The starting design is a 113-residue nanobody set against an endonuclease from Caudoviricetes, a class of tailed viruses.

Target: MFSDSKSEQLPTWPECKDKPTSLPNCNEMMHGKLLFKPEPVSYVVEHKYNPDFLLMAPEGKLLVEVKGYFQESSEAAKYIWVRKSLPEGEELVFVFERPQTEFHWLKKRKDGTRQTMAEWADKNEFRWFTLESFKEQYFVAKE

Starting nanobody: DVQLVESGGGLVQPGGSLRLSCAASESDISDYAIAWYRQGPGEQRELVAVIMVGGRTIYADSVKGRFTISRDNAKNMVYLLMSNLRPEDTAVYYCNRQGGSPWGQGTQVTVSS

Computed backbone of the complex, before any changes:
């Protein structure tokens, strides 16, 4: 069941305010041809991202972001959009300098802690490494 | 910390199949990304496959199309189904969680005629 409450209070067109009423009503003519407050349309804004490094790994192309800290929540959200935009065979991974760093803009949980960078990456399904574990995985010294 | 135990390895002929299991004894692994690694004789431990918390998977190119990682959260298990096995797949296989956990003993897979 639907109601069409949007059409009940149509605005007066500015050019119609001073028009006489002796001919077809100006405001009705304008609204008869126009849809007031139509359904929204979507639009797209393109953004570019440069990773810190690119690594060709056995599992594919890795975009590597080395992070010590996110400055604000919009930066963390950016990486989620970057991942959504990557073609198959490419992956964004993080190297965290201090994975247990807490996000300062978040409220403390009941235990007195805030979400950490590692917890954020886990929850958002990003692979992450420390510098040491990244080197062990991809840059092993022979002997 | 999460303790993971690998099992299901063995001797198999080229072209054969095995299913490896990764079990947690003390913790719920449904909260973690779990990965399989392998290490051949004298080689570095290398990534084989990853399964994320939400089920997204990642594979090394050398095993794509042949290996399948899966999880069964109700049983607290992660599996690696290995098909069309080759001699170069011979290795000790380990599972581990994202963020690191102590390495287990692994499970030996030997592919030989």
């Amino acid at each position: 069941m639907f109601s069409d409450s949007k059409s009940e209070q149509l605005p007066t067109w500015p050019e119609c305010k001073d028009k006489p009423t002796s001919l077809p009503n100006c405001n009705e003519m304008m609204h008869g041809k126009l849809l007031f407050k139509p359904e929204p349309v979507s639009y797209v804004v393109e953004h570019k991202y440069n990773p810190d490094f690119l690594l060709m790994a056995p599992e594919g192309k890795l975009l590597v972001e080395v992070k010590g800290y996110f400055q604000e929540s919009s930066e963390a959200a950016k990486y989620i959009w970057v991942r959504k935009s990557l073609p198959e065979g490419e992956e964004l991974v993080f190297v965290f300098e201090r994975p247990q760093t807490e996000f300062h803009w978040l409220k403390k949980r009941k235990d007195g802690t805030r979400q950490t960078m590692a917890e954020w990456a886990d929850k958002n399904e990003f692979r992450w490494f420390t510098l040491e574990s990244f080197k062990e995985q991809y840059f092993v010294a022979k002997e | 910390d999460v303790q993971l135990v690998e099992s299901g390895g063995g001797l198999v002929q080229p072209g054969g199949s095995l299913r490896l299991s990764c079990a947690a004894s003390e913790s719920d692994i449904s909260d973690y990304a779990i990965a399989w690694y392998r290490q051949g004789p004298g080689e570095q431990r290398e990534l084989v496959a990853v399964i994320m918390v939400g089920g997204r998977t990642i594979y090394a190119d050398s095993v794509k199309g042949r290996f399948t990682i899966s999880r069964d959260n109700a049983k607290n298990m992660v599996y690696l189904l290995m098909s069309n096995l080759r001699p170069e797949d011979t290795a000790v296989y380990y599972c581990n969680r994202q963020g690191g956990s102590p390495w287990g003993q692994g499970t030996q897979v030997t592919v030989s005629s």

Numbering is sequential along each chain, with no antibody scheme, so any residue above 113 is the target's. All structures and effects here come from a structure prediction model, and real binding may differ.

The nanobody lies across the target stretch from Asp122 to Trp128. In CDR2, Val50 and Met52 pack along Glu125 to Arg127, Gly54 and Arg56 hydrogen-bond to Glu125, and Ile58 rests on the target's Glu59, Glu91 and Arg127. From CDR3, Gln98 hydrogen-bonds to Asp122 and the backbone of Phe126 and Trp128. Framework residues Gln44, Leu47 and Asp61 meet the target's Val140, Glu59 and Pro58, respectively. Each trial alters the working design, the best so far.

Trial 1 puts threonine in place of Val53 and glutamate in place of Gln98, and is predicted to boost binding greatly. Valine only grazes the target, whereas the similarly sized threonine has a hydroxyl and hydrogen-bonds to the Asp122 backbone. Glu98 gives up glutamine's hydrogen bonds for a salt bridge with Arg127, a bond to Gln137 and packing on Phe129. The nanobody's Tyr37 and Trp103 also gain bonds to Gln137 and Glu136. Either swap may contribute, and both enter the working design.

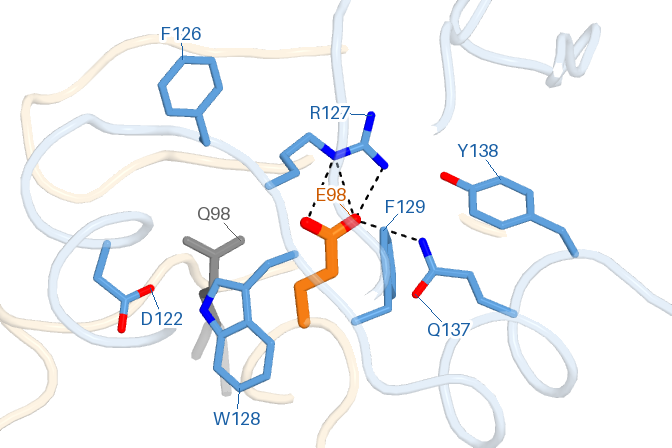
Glutamate (orange) in place of Gln98 (gray), with target residues in blue, including Arg127, Phe129 and Gln137. The close-ups each come from a single predicted structure, whose polar contacts are dashed; some don't hold up in repeat predictions, and the text doesn't count them.

In trial 2, lysine in place of Gly54 and histidine in place of Gly99 rank higher. Lys54 keeps the backbone bond to Glu125, packs on that residue and adds a bond to the Lys123 backbone. His99 turns a marginal position into one that packs on and hydrogen-bonds to Trp128. Both side chains seem to reach surface that glycine leaves uncovered, and the backbones of Gly55 and Glu98 gain bonds to Glu125 and Ser133. Both swaps are kept.

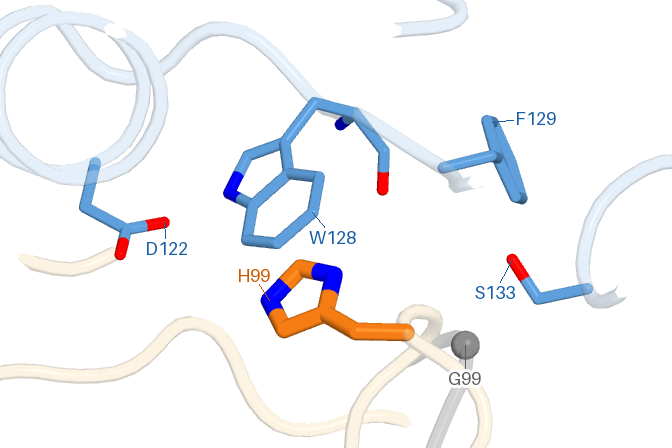
Histidine in place of Gly99, beside the target's Trp128, Phe129 and Ser133.

With leucine in place of Met52 and asparagine in place of Ile58 in trial 3, the modelled interface improves. Leu52 packs on Glu125 and Arg127 but leaves Phe126. Asn58 hydrogen-bonds to the target's Glu91 and still packs on its Glu59, so a neutral amide may suit this acidic patch better than a hydrocarbon. Arg56 trades a salt bridge with the target's Glu91 for packing on its Arg83 and Glu125. The pair is carried forward.

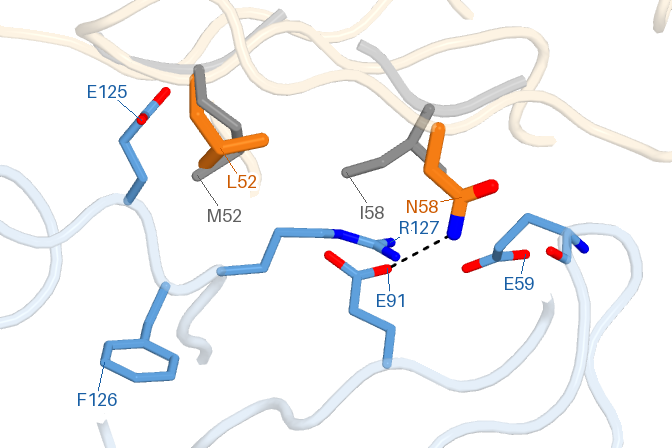
Leucine in place of Met52 and asparagine in place of Ile58, with the target's Glu59, Glu91, Glu125 and Arg127.

Trial 4, threonine in place of Gly55 and tyrosine in place of Arg56, ranks far lower. Both original residues bond to Glu125 through their backbones, but the variant cannot be placed reliably, so its contacts are unknown. A branched residue may distort a turn that glycine accommodates easily.

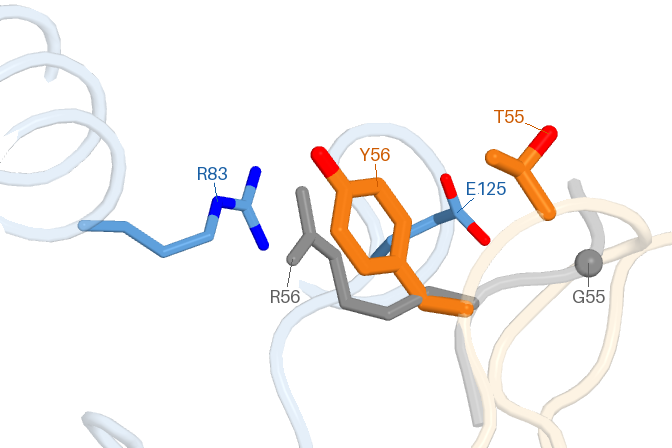
Threonine in place of Gly55 and tyrosine in place of Arg56, overlaid on the earlier pose near the target's Arg83 and Glu125.

Proline in place of Asn58 and lysine in place of His99, in trial 5, are predicted to diminish binding. Lysine preserves the packing and backbone bond at Trp128. Proline has no donor for the target's Glu91 and hardly reaches it, while Val50 loses Arg127. The contacts point toward position 58, though the pair cannot be separated.

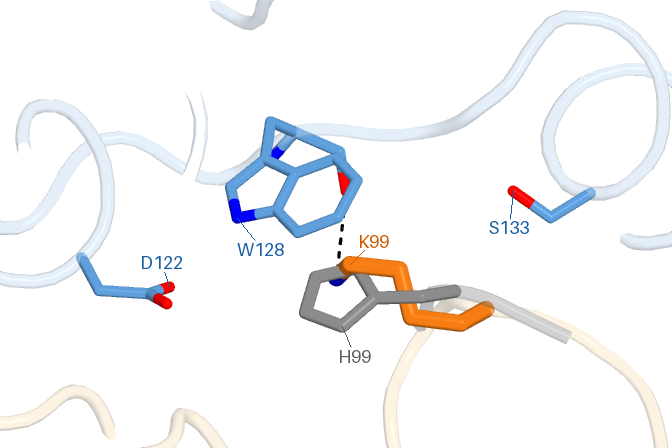
Lysine in place of His99, with the target's Asp122, Trp128 and Ser133.

Trial 6 brings aspartate in place of Gly55 and tyrosine in place of Glu98, and is predicted to be severely damaging. No dependable pose emerges. Tyrosine cannot reproduce the salt bridge with Arg127, and aspartate would bring negative charge close to Glu125, so either could be responsible.

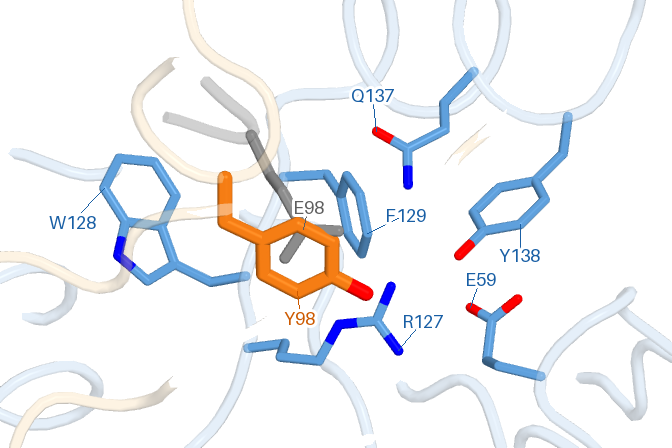
Tyrosine in place of Glu98, overlaid on the earlier pose near the target's Arg127, Phe129 and Gln137.

In trial 7, glycine in place of both Lys54 and His99 ranks far lower. The side chains that meet Lys123, Glu125 and Trp128 are gone, and the nanobody's position becomes uncertain. Earlier designs dock with both glycines, so their effect appears to depend on the surrounding sequence.

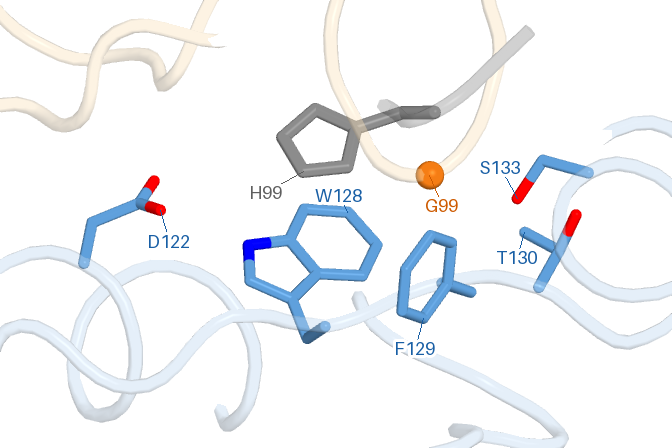
Glycine in place of His99, with the target's Trp128, Phe129 and Ser133.

Trial 8 has isoleucine in place of Arg56 and threonine in place of Asn58, and the modelled interface deteriorates. Ile56 keeps only packing on Glu125, while the shorter Thr58 touches the target's Glu59 without bonding to its Glu91. Gly55 also loses its bond to Glu125. New contacts from Gln44, Thr53 and Trp103 apparently do not compensate.

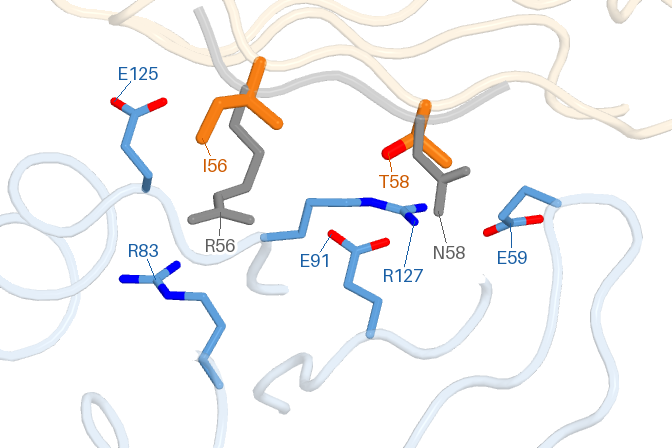
Isoleucine in place of Arg56 and threonine in place of Asn58, with the target's Glu59, Arg83, Glu91 and Glu125.

Threonine in place of Arg56 and aspartate in place of Asn58, in trial 9, are predicted to diminish binding sharply. The model finds no convincing placement. Aspartate has asparagine's shape but replaces its donor with a negative charge, which the target's Glu59 and Glu91 probably repel. Threonine also lacks arginine's reach.

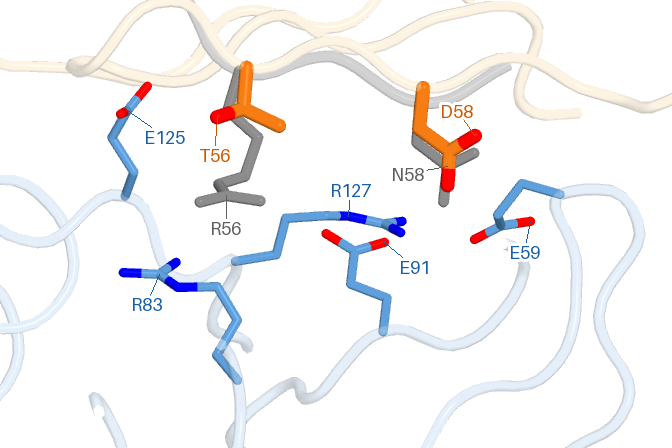
Threonine in place of Arg56 and aspartate in place of Asn58, overlaid on the earlier pose near the target's Glu59, Arg83 and Glu91.

Trial 10, phenylalanine in place of Lys54 and isoleucine in place of the nanobody's Tyr59, ranks much lower. Phe54 packs on Glu125 but loses lysine's hydrogen bonds to it and to Lys123, and Gly55 loses its bond too. Position 59 makes little contact either way. The lost CDR2 bonds are the visible explanation, although Tyr59 might support the nanobody's own structure.

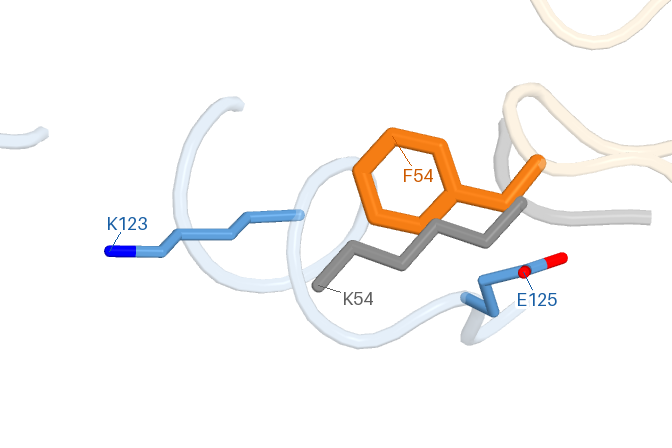
Phenylalanine in place of Lys54, beside the target's Lys123 and Glu125.

With glutamate in place of Lys54 and proline in place of Arg56 in trial 11, the modelled interface deteriorates badly. The pose is unresolved. The swaps remove two positive charges and add a negative one beside Glu125, and proline lacks a backbone NH, all of which could weaken the loop's hold.

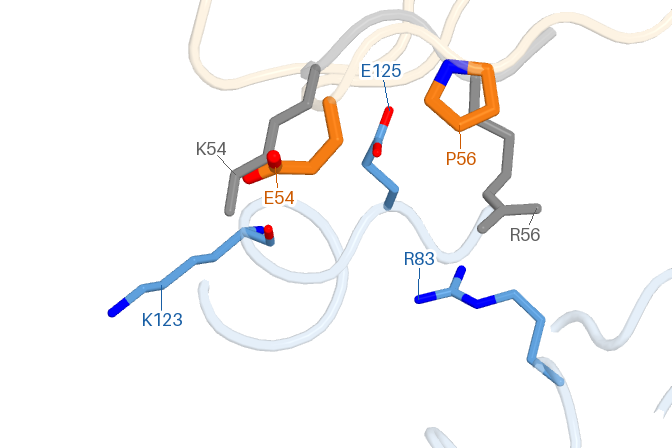
Glutamate in place of Lys54 and proline in place of Arg56, overlaid on the earlier pose near the target's Arg83, Lys123 and Glu125.

Trial 12 puts glutamate in place of Leu52 and aspartate in place of Asn58, and is predicted to be highly damaging. Again there is no trustworthy pose. Leucine's packing and asparagine's donor give way to carboxylates near the target's Glu59, Glu91 and Glu125, making repulsion a plausible cause.

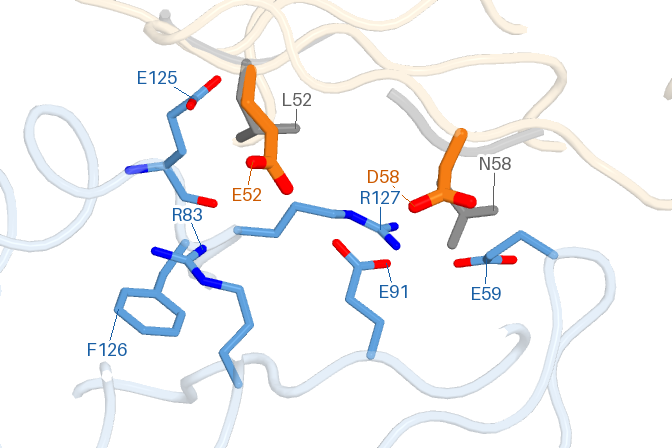
Glutamate in place of Leu52 and aspartate in place of Asn58, overlaid on the earlier pose near the target's Glu59, Glu91 and Glu125.

In trial 13, methionine in place of Leu52 and glycine in place of His99 rank far lower. The variant does not dock with confidence. Methionine packs against Glu125 and Arg127 in earlier designs, and trial 7 shares the glycine, so suspicion falls on the lost contact with Trp128, without proof.

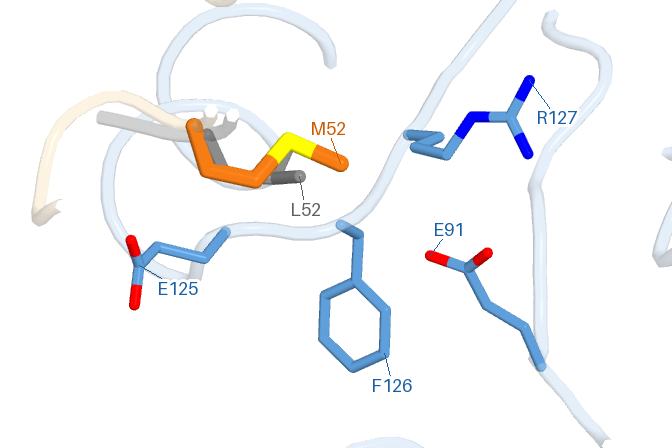
Methionine in place of Leu52, with the target's Glu125, Phe126 and Arg127.

Trial 14, proline in place of Gly55 and arginine in place of Asn58, is predicted to diminish binding. Arg58 forms a salt bridge with the target's Glu91 but leaves its Glu59. Pro55 loses the backbone bond to Glu125, and Thr53 shifts from Asp122 to Glu125. A disturbed loop may cost more than the salt bridge provides.

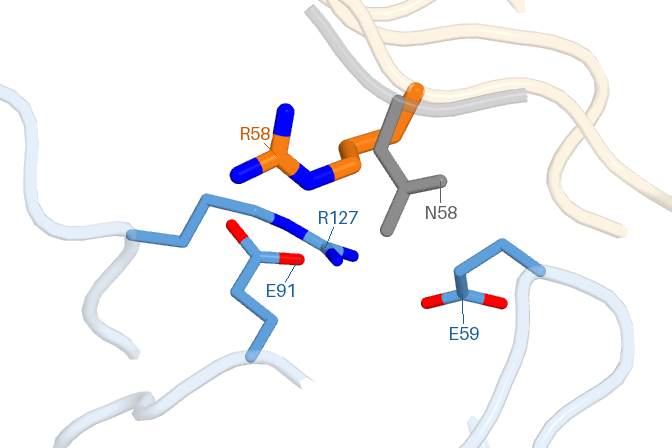
Arginine in place of Asn58, with the target's Glu59, Glu91 and Arg127.

Asparagine in place of Thr53 and threonine in place of Gly100 rank lower in trial 15. Asn53 retains the bond to the Asp122 backbone but not threonine's packing. Gly100 only brushes Ser133, and Thr100 finds no consistent partner. These small contact changes do not fully explain the result.

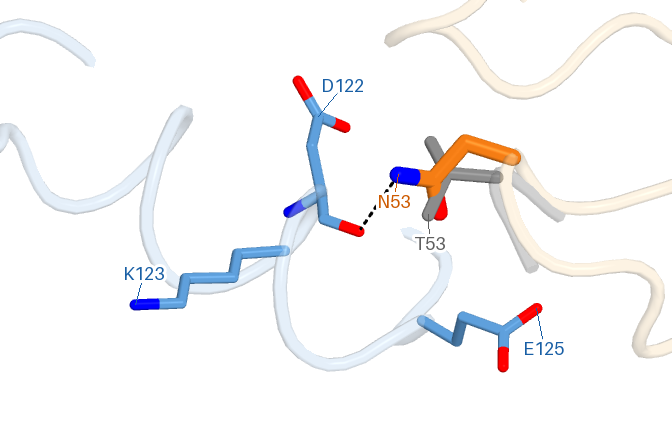
Asparagine in place of Thr53, with the target's Asp122, Lys123 and Glu125.

Trial 16 brings isoleucine in place of Leu52 and glutamate in place of Arg56, and is predicted to diminish binding greatly. No reliable pose is found. Glutamate might seem to suit the target's Arg83, which lies near the like-charged Arg56, but it would also face Glu125. Isoleucine's different branching could upset the packing as well.

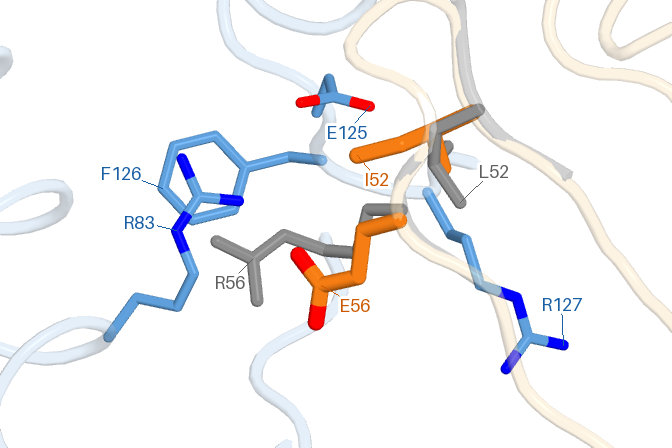
Isoleucine in place of Leu52 and glutamate in place of Arg56, overlaid on the earlier pose near the target's Arg83, Glu125 and Arg127.

With tyrosine in place of both Leu52 and His99 in trial 17, the modelled interface deteriorates severely. The large rings may fit poorly where leucine meets Glu125 and Arg127 and histidine meets Trp128, but the placement is too uncertain to show a clash.

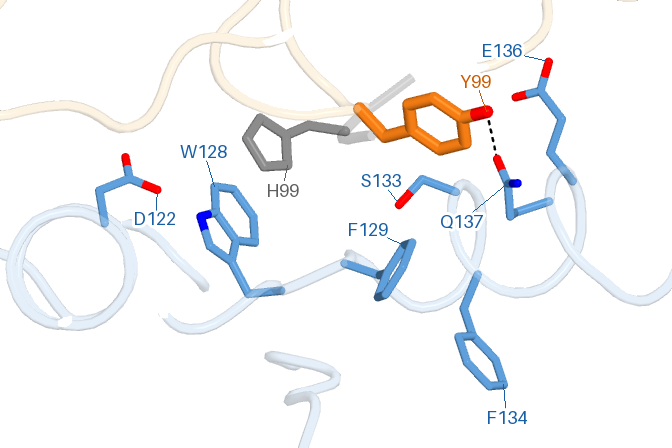
Tyrosine in place of His99, with the target's Trp128, Phe129 and Ser133.

Trial 18, arginine in place of Leu52 and lysine in place of Arg56, ranks far lower. Arg52 keeps leucine's packing and adds a salt bridge with the target's Glu91 and a bond to the Glu125 backbone, though it nears the target's positive Arg83. Lys56 scarcely reaches Glu125, and the backbone bonds from positions 55 and 56 disappear. Conserving the charge at 56 does not preserve its contacts here.

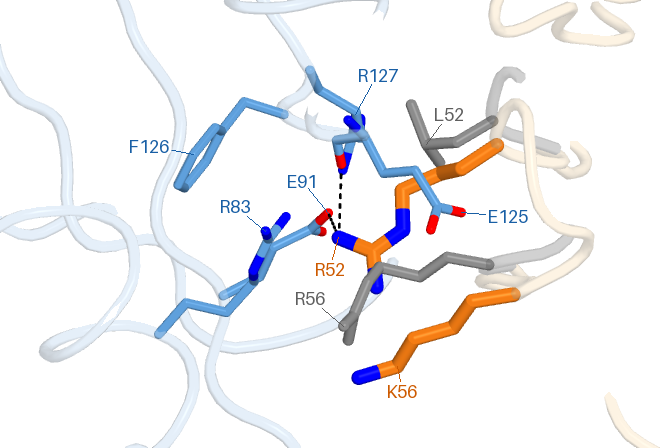
Arginine in place of Leu52 and lysine in place of Arg56, with the target's Arg83, Glu91, Glu125 and Arg127.

The best design is the one from trial 3, carrying Leu52, Thr53, Lys54, Asn58, Glu98 and His99. It ranks far above the start, and its interface is predicted with confidence.

Final nanobody: DVQLVESGGGLVQPGGSLRLSCAASESDISDYAIAWYRQGPGEQRELVAVILTKGRTNYADSVKGRFTISRDNAKNMVYLLMSNLRPEDTAVYYCNREHGSPWGQGTQVTVSS

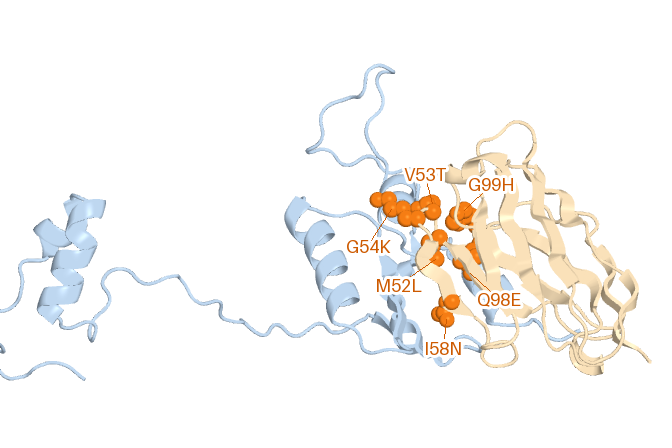
The final complex, with the target pale blue, the nanobody pale orange and side chains that differ from the start as orange spheres.

The predictions favor a binder that follows the target from Asp122 to Phe129, though every swap comes paired, so single-position preferences remain inferences. In CDR2 they favor a moderate hydrophobic residue at 52, a small hydroxyl-bearing one at 53 for Asp122, and Lys54, Gly55 and Arg56 with their backbones bonded to Glu125. Position 58 seems to suit a neutral donor for the target's Glu91. In CDR3 they favor an acid at 98 for Arg127 and a side chain at 99, such as histidine, that packs on Trp128 and bonds to its backbone. The framework supports this through Tyr37 on Gln137 and Asp61 on the target's Pro58.

The predictions disfavor acids or prolines in the CDR2 contact positions, aromatic rings at 52, 54 or 56, tyrosine at 98 or 99, and a return to glycine at 99. They also argue against gaining a salt bridge to the target's Glu91 at the expense of the loop's backbone bonds to Glu125.